# Design review: a minibinder against a bacterial TNFR-Cys domain-containing protein

The target was a bacterial TNFR-Cys domain-containing protein.

Target sequence: MIAALLLLACGSAPSAGDVCTAERPCGWGQTCVAGSCVDTACATSAQCPIETFCLEGQCVDGCQQESDCGPGRTCDLLLQECVDAGCIDTQLDCGFREVCDTTTGTCYDAGEQYCRPCQQSVQCGEGNVCFQGYCGVDCNDSECPAGFDCLAFRNGQGQITSFQCVTYCWLYE

Starting binder: MKKEEIEEVLKKLVKMMKENFGFFVEVEIDEEGRNVILKIYKEEDGKLYPIAEDFLDEKILEKVREQLIKIKLL

Modelled complex:
């Protein structure tokens, strides 16, 4: 009776704080962390705070999937670190005259050709117009930077002759 | 943007385009305020010459509104 009860109790694994190794694991409900048994804190990463994930029963800093990171953050799977997601849409995510490089998630200045002052269209390059004192920039095959719109320009007969990125540059002087 | 905010920005822009550049601007807005078209004409010798037609993006208008507020014109 007492021996049988002791065998059932002795079947219990080491308690929290006990020394453990790969060859001497902790009991159920515990995880071996740095050679010591600690209570298992998670079974899945959903049980961990954002910016942490479940690794071997413990919530550890970093990520293994996008949902481990908070809003506006993405998981760099190589480093297992949450990083800013960066921009996705030029018009929504970038500042004035910036473009989103969706490959890097970085907004960067589109360049000084945007809002370049002018008096005559010839100063703006072939096919571009001087509009409201500033040069347009061709947008037939490319999107405009943030804050610029791709306008259709027409001749005196109403025919479209070009599409150019323009904005109200005189507001931003 | 709310429809009222869109109309306020457009009114200011049209006024400034006319006063600063002599443009005549015709504004078309649908009932929901989601589609805005600016038809821009230059007036010379009592005649109107079409220059441009802007199918205006609401995201552009929001940036313009922010700038107008910043420089205290709105």
């Amino acid at each position: 009776m007492i021996a049988a009860l002791l065998l059932l109790a002795c079947g219990s694994a080491p308690s929290a704080g006990d020394v453990c190794t790969a060859e001497r694991p902790c009991g159920w409900g515990q995880t071996c962390v740095a050679g010591s048994c600690v209570d298992t804190a998670c079974a899945t990463s959903a049980q961990c705070p954002i910016e942490t994930f479940c690794l071997e029963g413990q919530c550890v800093d970093g990520c293994q999937q996008e949902s481990d990171c908070g809003p506006g953050r993405t998981c760099d799977l190589l480093l297992q670190e949450c990083v800013d997601a960066g921009c996705i849409d030029t018009q929504l995510d970038c500042g004035f005259r910036e473009v989103c490089d969706t490959t890097t998630g970085t907004c960067y200045d589109a360049g000084e050709q945007y809002c370049r002052p002018c008096q005559q269209s010839v100063q703006c390059g072939e096919g571009n117009v001087c509009f409201q004192g500033y040069c347009g920039v061709d947008c037939n095959d490319s999107e405009c930077p943030a804050g610029f719109d791709c306008l259709a320009f027409r001749n005196g007969q109403g025919q479209i002759t070009s599409f150019q990125c323009v904005t109200y540059c005189w507001l931003y002087e | 943007m709310k429809k009222e905010e869109i109309e306020e920005v457009l009114k200011k822009l049209v006024k400034m385009m006319k006063e600063n550049f002599g443009f005549f601007v015709e504004v078309e807005i649908d009932e929901e305020g989601r589609n805005v078209i600016l038809k821009i004409y230059k007036e010379e010798d009592g005649k109107l010459y079409p220059i441009a037609e802007d199918f205006l993006d609401e995201k552009i208008l929001e940036k313009v509104r922010e700038q107008l507020i910043k420089i205290k014109l709105l």

All structures and binding effects described here were computed rather than measured.

## 1. Ala52Met and Val64Phe

Binder Ala52, in strand 3, rested against target Phe153, and Val64, in helix 2, against target Tyr168. According to the prediction, enlarging both made the binder worse at holding the target, so the starting sequence remained the working design. The variant could not be placed reliably. Crowding was plausible, but neither substitution could be singled out.

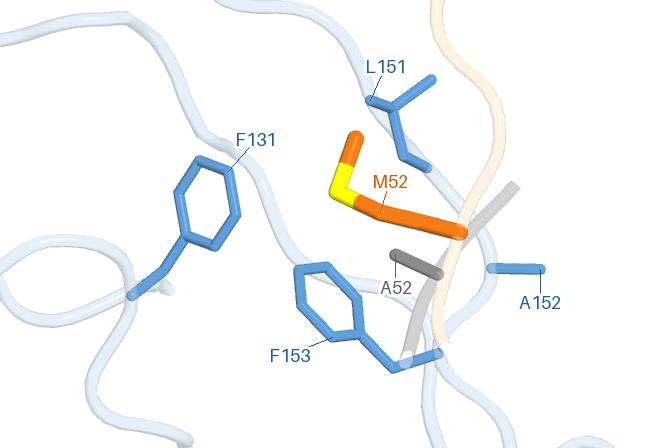
Ala52Met near target Leu151 and Phe153, with the old side chain in gray, the new one in orange and target residues in blue. Throughout, dashed lines are the polar contacts of just the one model drawn; the discussion ignores those that don't recur across predictions.

## 2. Gln67Ala

In helix 2, binder Gln67 lay against target Leu171 and Tyr172 and hydrogen-bonded to the Leu171 backbone. The alanine variant was dropped for weaker predicted binding. Its position on the target was uncertain, but a methyl group was probably too short to reach these neighbours.

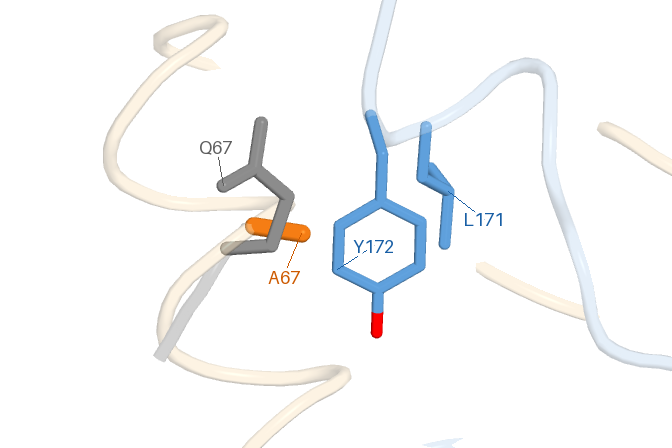
Gln67Ala beside target Leu171 and Tyr172.

## 3. Asp54Trp

Binder Asp54, in strand 3, touched target Leu151 and sat near another negative charge, target Asp149. The tryptophan variant was predicted to bind worse than the working design. No dependable arrangement emerged. Any relief of repulsion was apparently outweighed by the cost of replacing a small polar group with a large ring system.

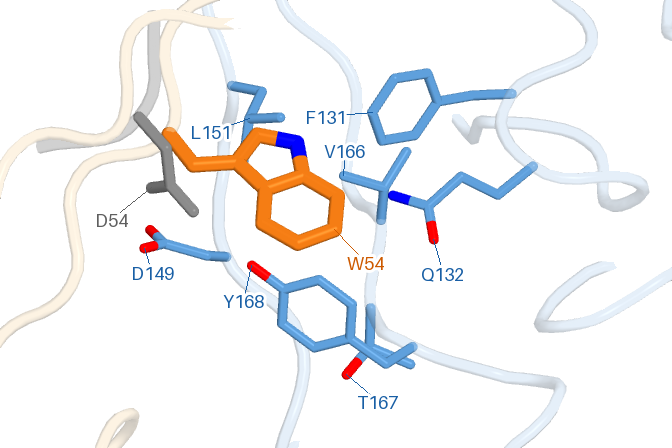
Asp54Trp, overlaid on the earlier pose, near target Asp149, Leu151 and Tyr168.

## 4. Asp54Ile

This trial put isoleucine in place of the same binder aspartate, beside target Asp149 and Leu151. It hurt predicted binding. The new contacts were unresolved, but losses with two differently shaped hydrophobic residues suggested that aspartate's polarity or compactness mattered.

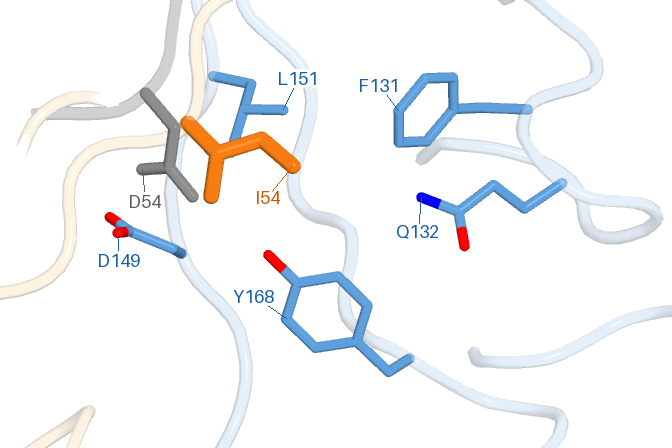
Asp54Ile, overlaid on the earlier pose, near target Asp149 and Leu151.

## 5. Leu13Pro, Pro50Tyr, Phe55Arg and Leu68Met

Binder Leu13, in helix 1, contacted target Tyr168 and Trp170. The others only grazed the target: Pro50 and Phe55 in strand 3 around Arg154 and Asp149 respectively, and Leu68 in helix 2 at Leu171. In this binder, the combination reduced computed binding. Without a trustworthy complex the cause stayed open, though proline, which interrupts helical hydrogen bonding, was a suspect.

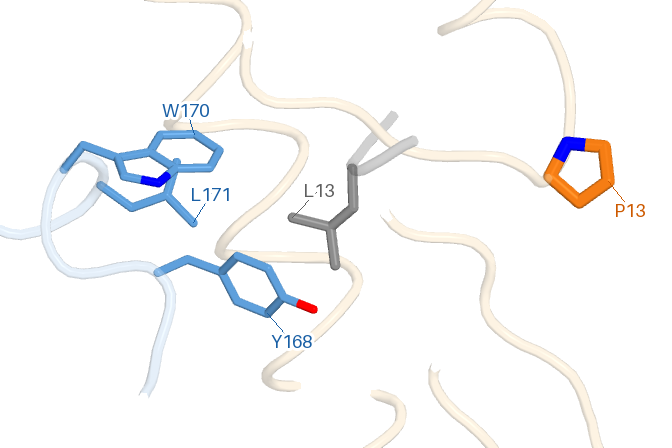
Leu13Pro, superimposed on the earlier pose, with target Tyr168, Trp170 and Leu171.

## 6. Ala52Phe, Glu53Tyr, Leu56Ala and Lys59Arg

Binder Ala52 touched target Phe153, and loop residue Leu56 brushed target Asp149. Glu53 in strand 3 and Lys59 in helix 2 formed salt bridges with target Arg154 and Asp89 respectively. Together, the substitutions weakened the binder's predicted hold. No clear binding mode emerged; losing the charge opposite Arg154 or adding adjacent aromatic rings may have contributed.

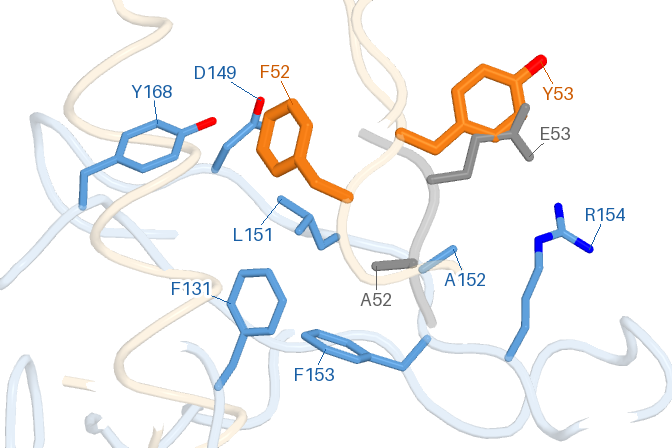
Glu53Tyr and Ala52Phe, overlaid on the earlier pose, near target Phe153 and Arg154.

## 7. Leu13Ile and Asn35Lys

Binder Leu13 leaned on target Tyr168 and Trp170, while loop residue Asn35 had no consistent target contact. The variant was set aside, with poorer modelled binding. Its placement was uncertain, so contacts could not explain the loss or assign it to either substitution.

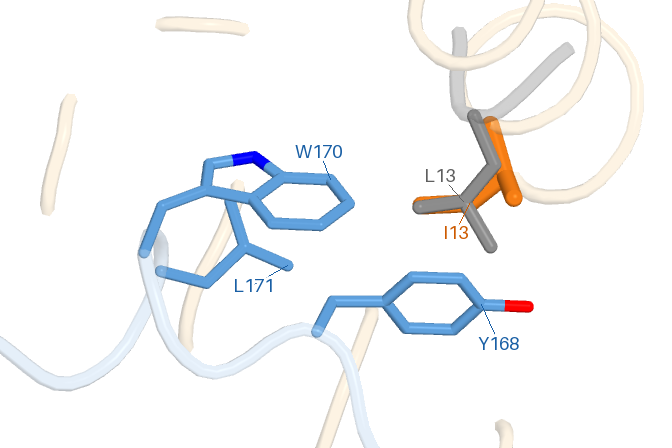
Leu13Ile beside target Tyr168, Trp170 and Leu171.

## 8. Ala52Glu and Ile60Phe

Binder Ala52 met target Phe153, and Ile60, in helix 2, met target Asp149. According to the prediction, this variant bound less well than the working design. Its contacts could not be established. A charge beside Phe153 or a bulky nonpolar ring beside Asp149 could each have been unfavorable.

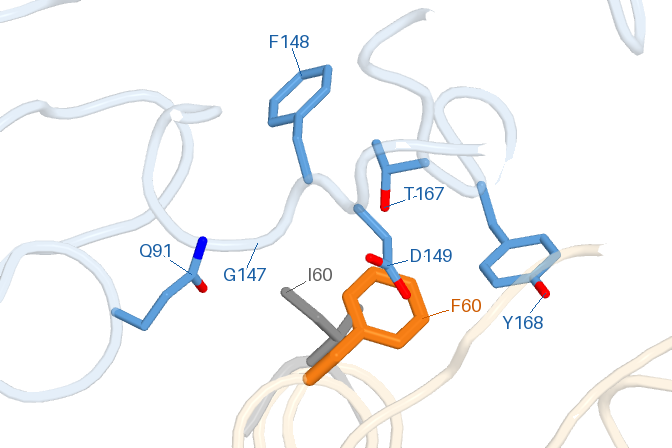
Ile60Phe, superimposed on the earlier pose, near target Gln91, Phe148 and Asp149.

## 9. Leu13Lys

Lysine replaced the binder leucine that lay against target Tyr168 and Trp170. This change hurt computed binding. Although no reliable geometry was available, a charged tip probably suited this aromatic patch less well than a hydrocarbon side chain.

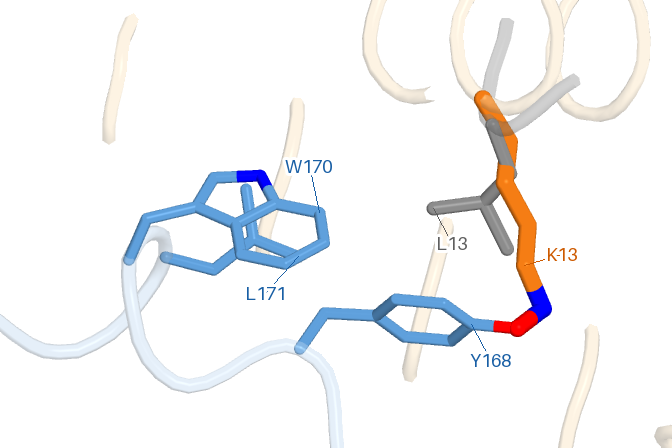
Leu13Lys beside target Tyr168 and Trp170.

## 10. Glu53Asp and Lys59Gln

Binder Glu53 paired with target Arg154, while Lys59 paired with target Asp89 and touched Gln91 and Leu92. In this binder, the two substitutions boosted predicted binding, and both entered the working design.

Asp53 kept the salt bridge and added a backbone-to-backbone hydrogen bond with target Ala152. Gln59 gave up its salt bridge but still touched Gln91 and Leu92. Nearby, binder Lys63 traded contact with target Gly147 for Gly95. Better pairing between binder and target strands was a plausible explanation, though the substitutions were not tested separately.

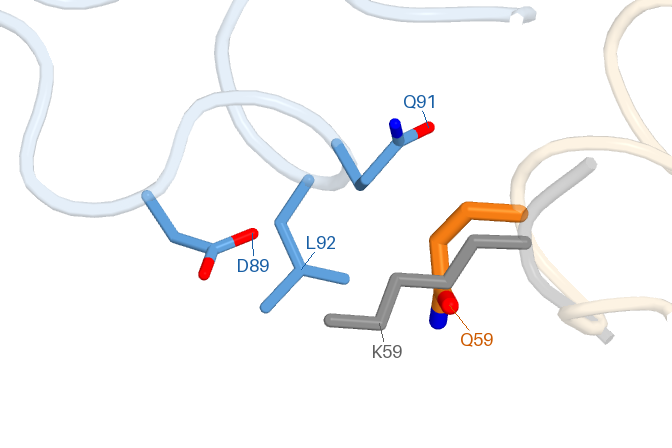
Lys59Gln near target Asp89, Gln91 and Leu92.

## 11. Leu13Ala, Phe23Ser, Ile51Val and Phe55Trp

Binder Leu13 touched target Tyr168, and loop residue Phe23 touched target Phe131 and Gln132. In strand 3, Ile51 contacted target Phe131 and Phe153 and paired its backbone with Arg154, while Phe55 skimmed target Asp149. According to the prediction, these substitutions made the binder far worse at holding the target. No convincing complex emerged. Shrinking three hydrophobic side chains at once may have removed too much packing.

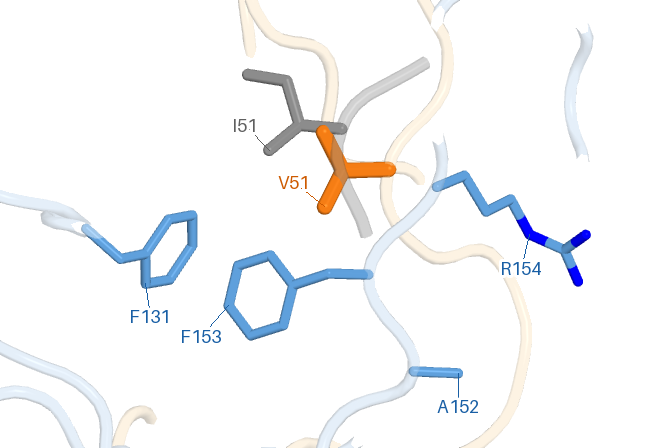
Ile51Val, overlaid on the earlier pose, near target Phe131, Phe153 and Arg154.

## 12. Lys63Arg

From helix 2, binder Lys63 hydrogen-bonded to the backbone of target Gln91 and Cys94 and rested on Gly95 and Ala146. The arginine variant was a keeper, with far better predicted binding, and became the working design.

Arg63 retained both backbone partners. Elsewhere, binder Asp57 gained a backbone hydrogen bond to target Asp149, and Val64 gained contact with target Tyr168 and Leu171, while binder Met16 and Leu68 lost touch with Leu171. Arginine's broad guanidinium group may have bridged the backbone carbonyls more effectively and reseated helix 2, although the contacts alone did not explain so large a gain.

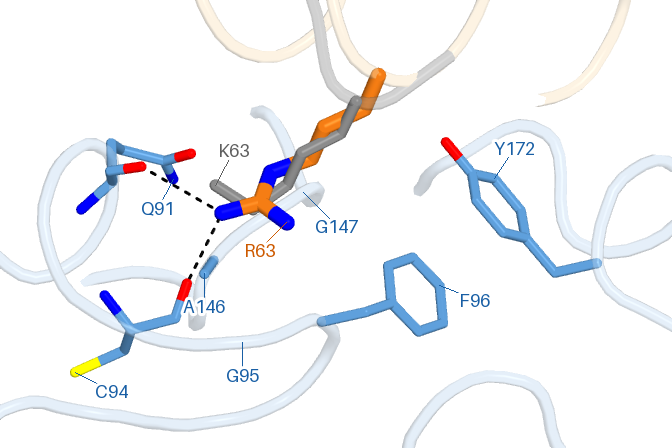
Lys63Arg among target Gln91, Cys94, Gly95 and Ala146.

## 13. Pro50Gln and Ile71Lys

Binder Pro50 lay against target Arg154, and Ile71, late in helix 2, scarcely reached target Leu171. The variant was predicted to bind better than the working design and replaced it.

Gln50 still touched Arg154, while Lys71 lay along Leu171 and hydrogen-bonded to the backbone of target Glu173. Binder Leu68 regained contact with Leu171, although Gln67 lost its hydrogen bond there and Ile51 lost its aromatic contacts. Lysine's reach may have secured the helix end, but a contribution from Gln50 could not be excluded.

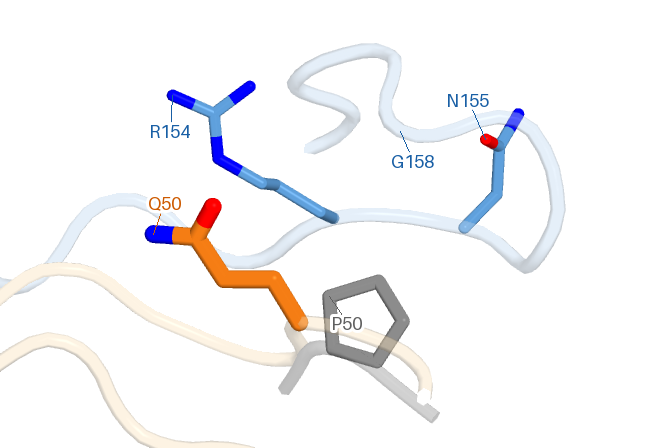
Pro50Gln near target Arg154, Asn155 and Gly158.

## 14. Ala52Gly and Leu56Gln

Binder Ala52 sat against target Phe153, and Leu56 made glancing contact with target Asp149. The pair left predicted binding about the same and was not carried forward. Gly52 only brushed the target strand, whereas Gln56 hydrogen-bonded to target Asp149 and Tyr168. The new bonds may have offset lost packing, or neither change mattered much.

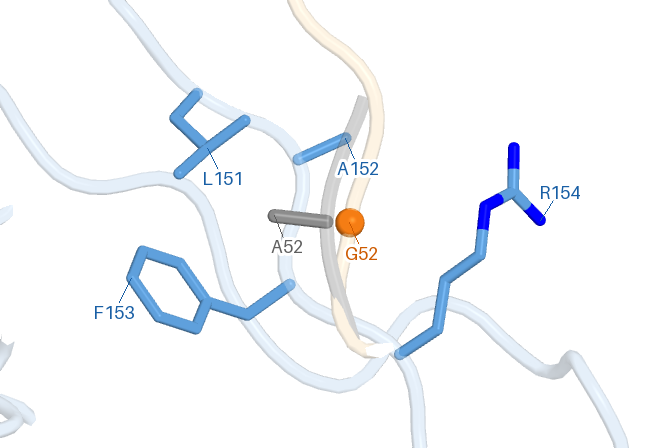
Ala52Gly beside target Leu151, Ala152, Phe153 and Arg154.

## 15. Leu13Ile, Met17Tyr, Gln59Lys and Ile60Asn

In helix 1, binder Leu13 touched target Tyr168 and Trp170, and Met17 touched Tyr168. In helix 2, Gln59 met target Leu92, and Ile60 lay over target Gly147, Phe148 and Asp149. Together, the substitutions boosted modelled binding, and all four joined the working design.

Asn60 hydrogen-bonded to target Gln91 and Asp149 and to the backbone of Gly147 and Phe148. Tyr17 spanned target Phe131, Gln132 and Tyr168. Ile13 kept only Tyr168, and Lys59 touched Gln91 and Leu92 without recovering its salt bridge. Satisfying a polar site and broadening aromatic contact were likely benefits, though neither was isolated. Leu13Ile had also appeared in the weaker variant of trial 7, so its own effect remained unclear.

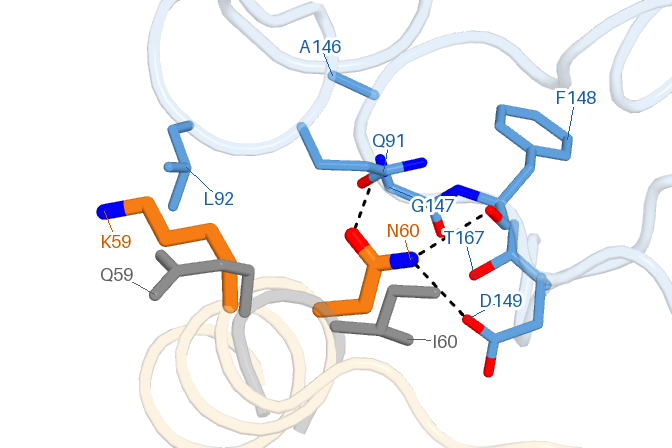
Ile60Asn and Gln59Lys near target Gln91, Leu92, Gly147, Phe148 and Asp149.

## 16. Gln50Pro, Asp54Leu, Asp57Asn and Leu68Lys

Binder Gln50 touched target Arg154, Asp54 met target Asp149 and Leu151, loop residue Asp57 touched target Gln91, and Leu68 rested on target Leu171. According to the prediction, the substitutions left the binder far worse at holding the target, and the working design stood.

The binder shifted position. Leu54 kept the same neighbours, but Pro50 hardly reached Arg154, and Asn57 and Lys68 made no lasting contact. Binder Ile13 lost target Tyr168, and Tyr17 moved from target Phe131 and Gln132 to Asp149 and Leu151. The loss fitted the earlier results with hydrophobic residues at position 54, although any of the four could have contributed.

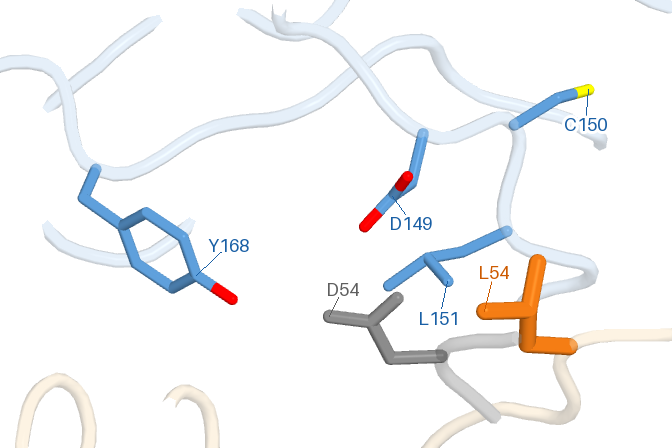
Asp54Leu near target Asp149, Leu151 and Tyr168.

## The resulting design and the target's preferences

The best design came from trial 15. It had a confidently modelled interface and far better predicted binding than the start, and carried Leu13Ile, Met17Tyr, Pro50Gln, Glu53Asp, Ile60Asn, Lys63Arg and Ile71Lys.

Final binder: MKKEEIEEVLKKIVKMYKENFGFFVEVEIDEEGRNVILKIYKEEDGKLYQIADDFLDEKNLERVREQLIKKKLL

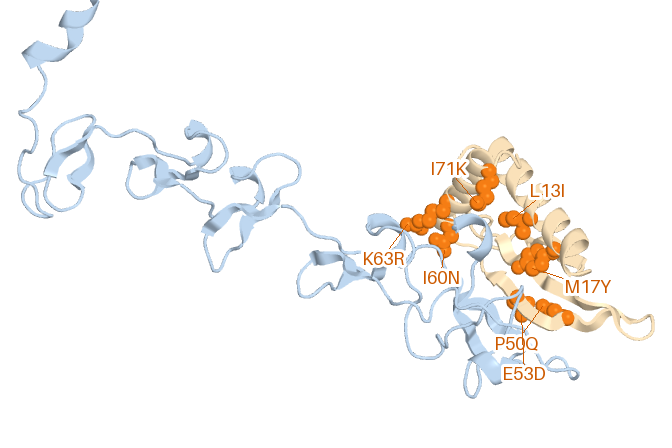
The whole final complex, with the target in pale blue, the binder in pale orange and side chains that differ from the start as orange spheres.

Along binder helix 2, the predictions favored polar side chains able to reach the target's backbone. Arg63, facing target Gln91 and Cys94, had the clearest support. Asn60 beside target Gly147 to Asp149, and Lys71 at target Glu173, were supported only in combinations. Glutamine at 67 was preferred to alanine against target Leu171 and Tyr172, while a salt bridge from position 59 appeared dispensable.

In binder strand 3, they favored backbone pairing through positions 51 and 53, a small residue at 52, an acid at 53 opposite target Arg154, and aspartate at 54 despite the neighbouring negative charge. Hydrophobic or aromatic residues at binder positions 13, 17, 21 and 23 covered target Phe131, Gln132, Tyr168 and Trp170.

The predictions argued most directly against hydrophobic replacements at binder position 54, lysine at 13 and alanine at 67. Bulky residues at 52, 60 or 64, proline in helix 1 and trimming several hydrophobic contacts together also looked unfavorable, though only on the evidence of combined substitutions.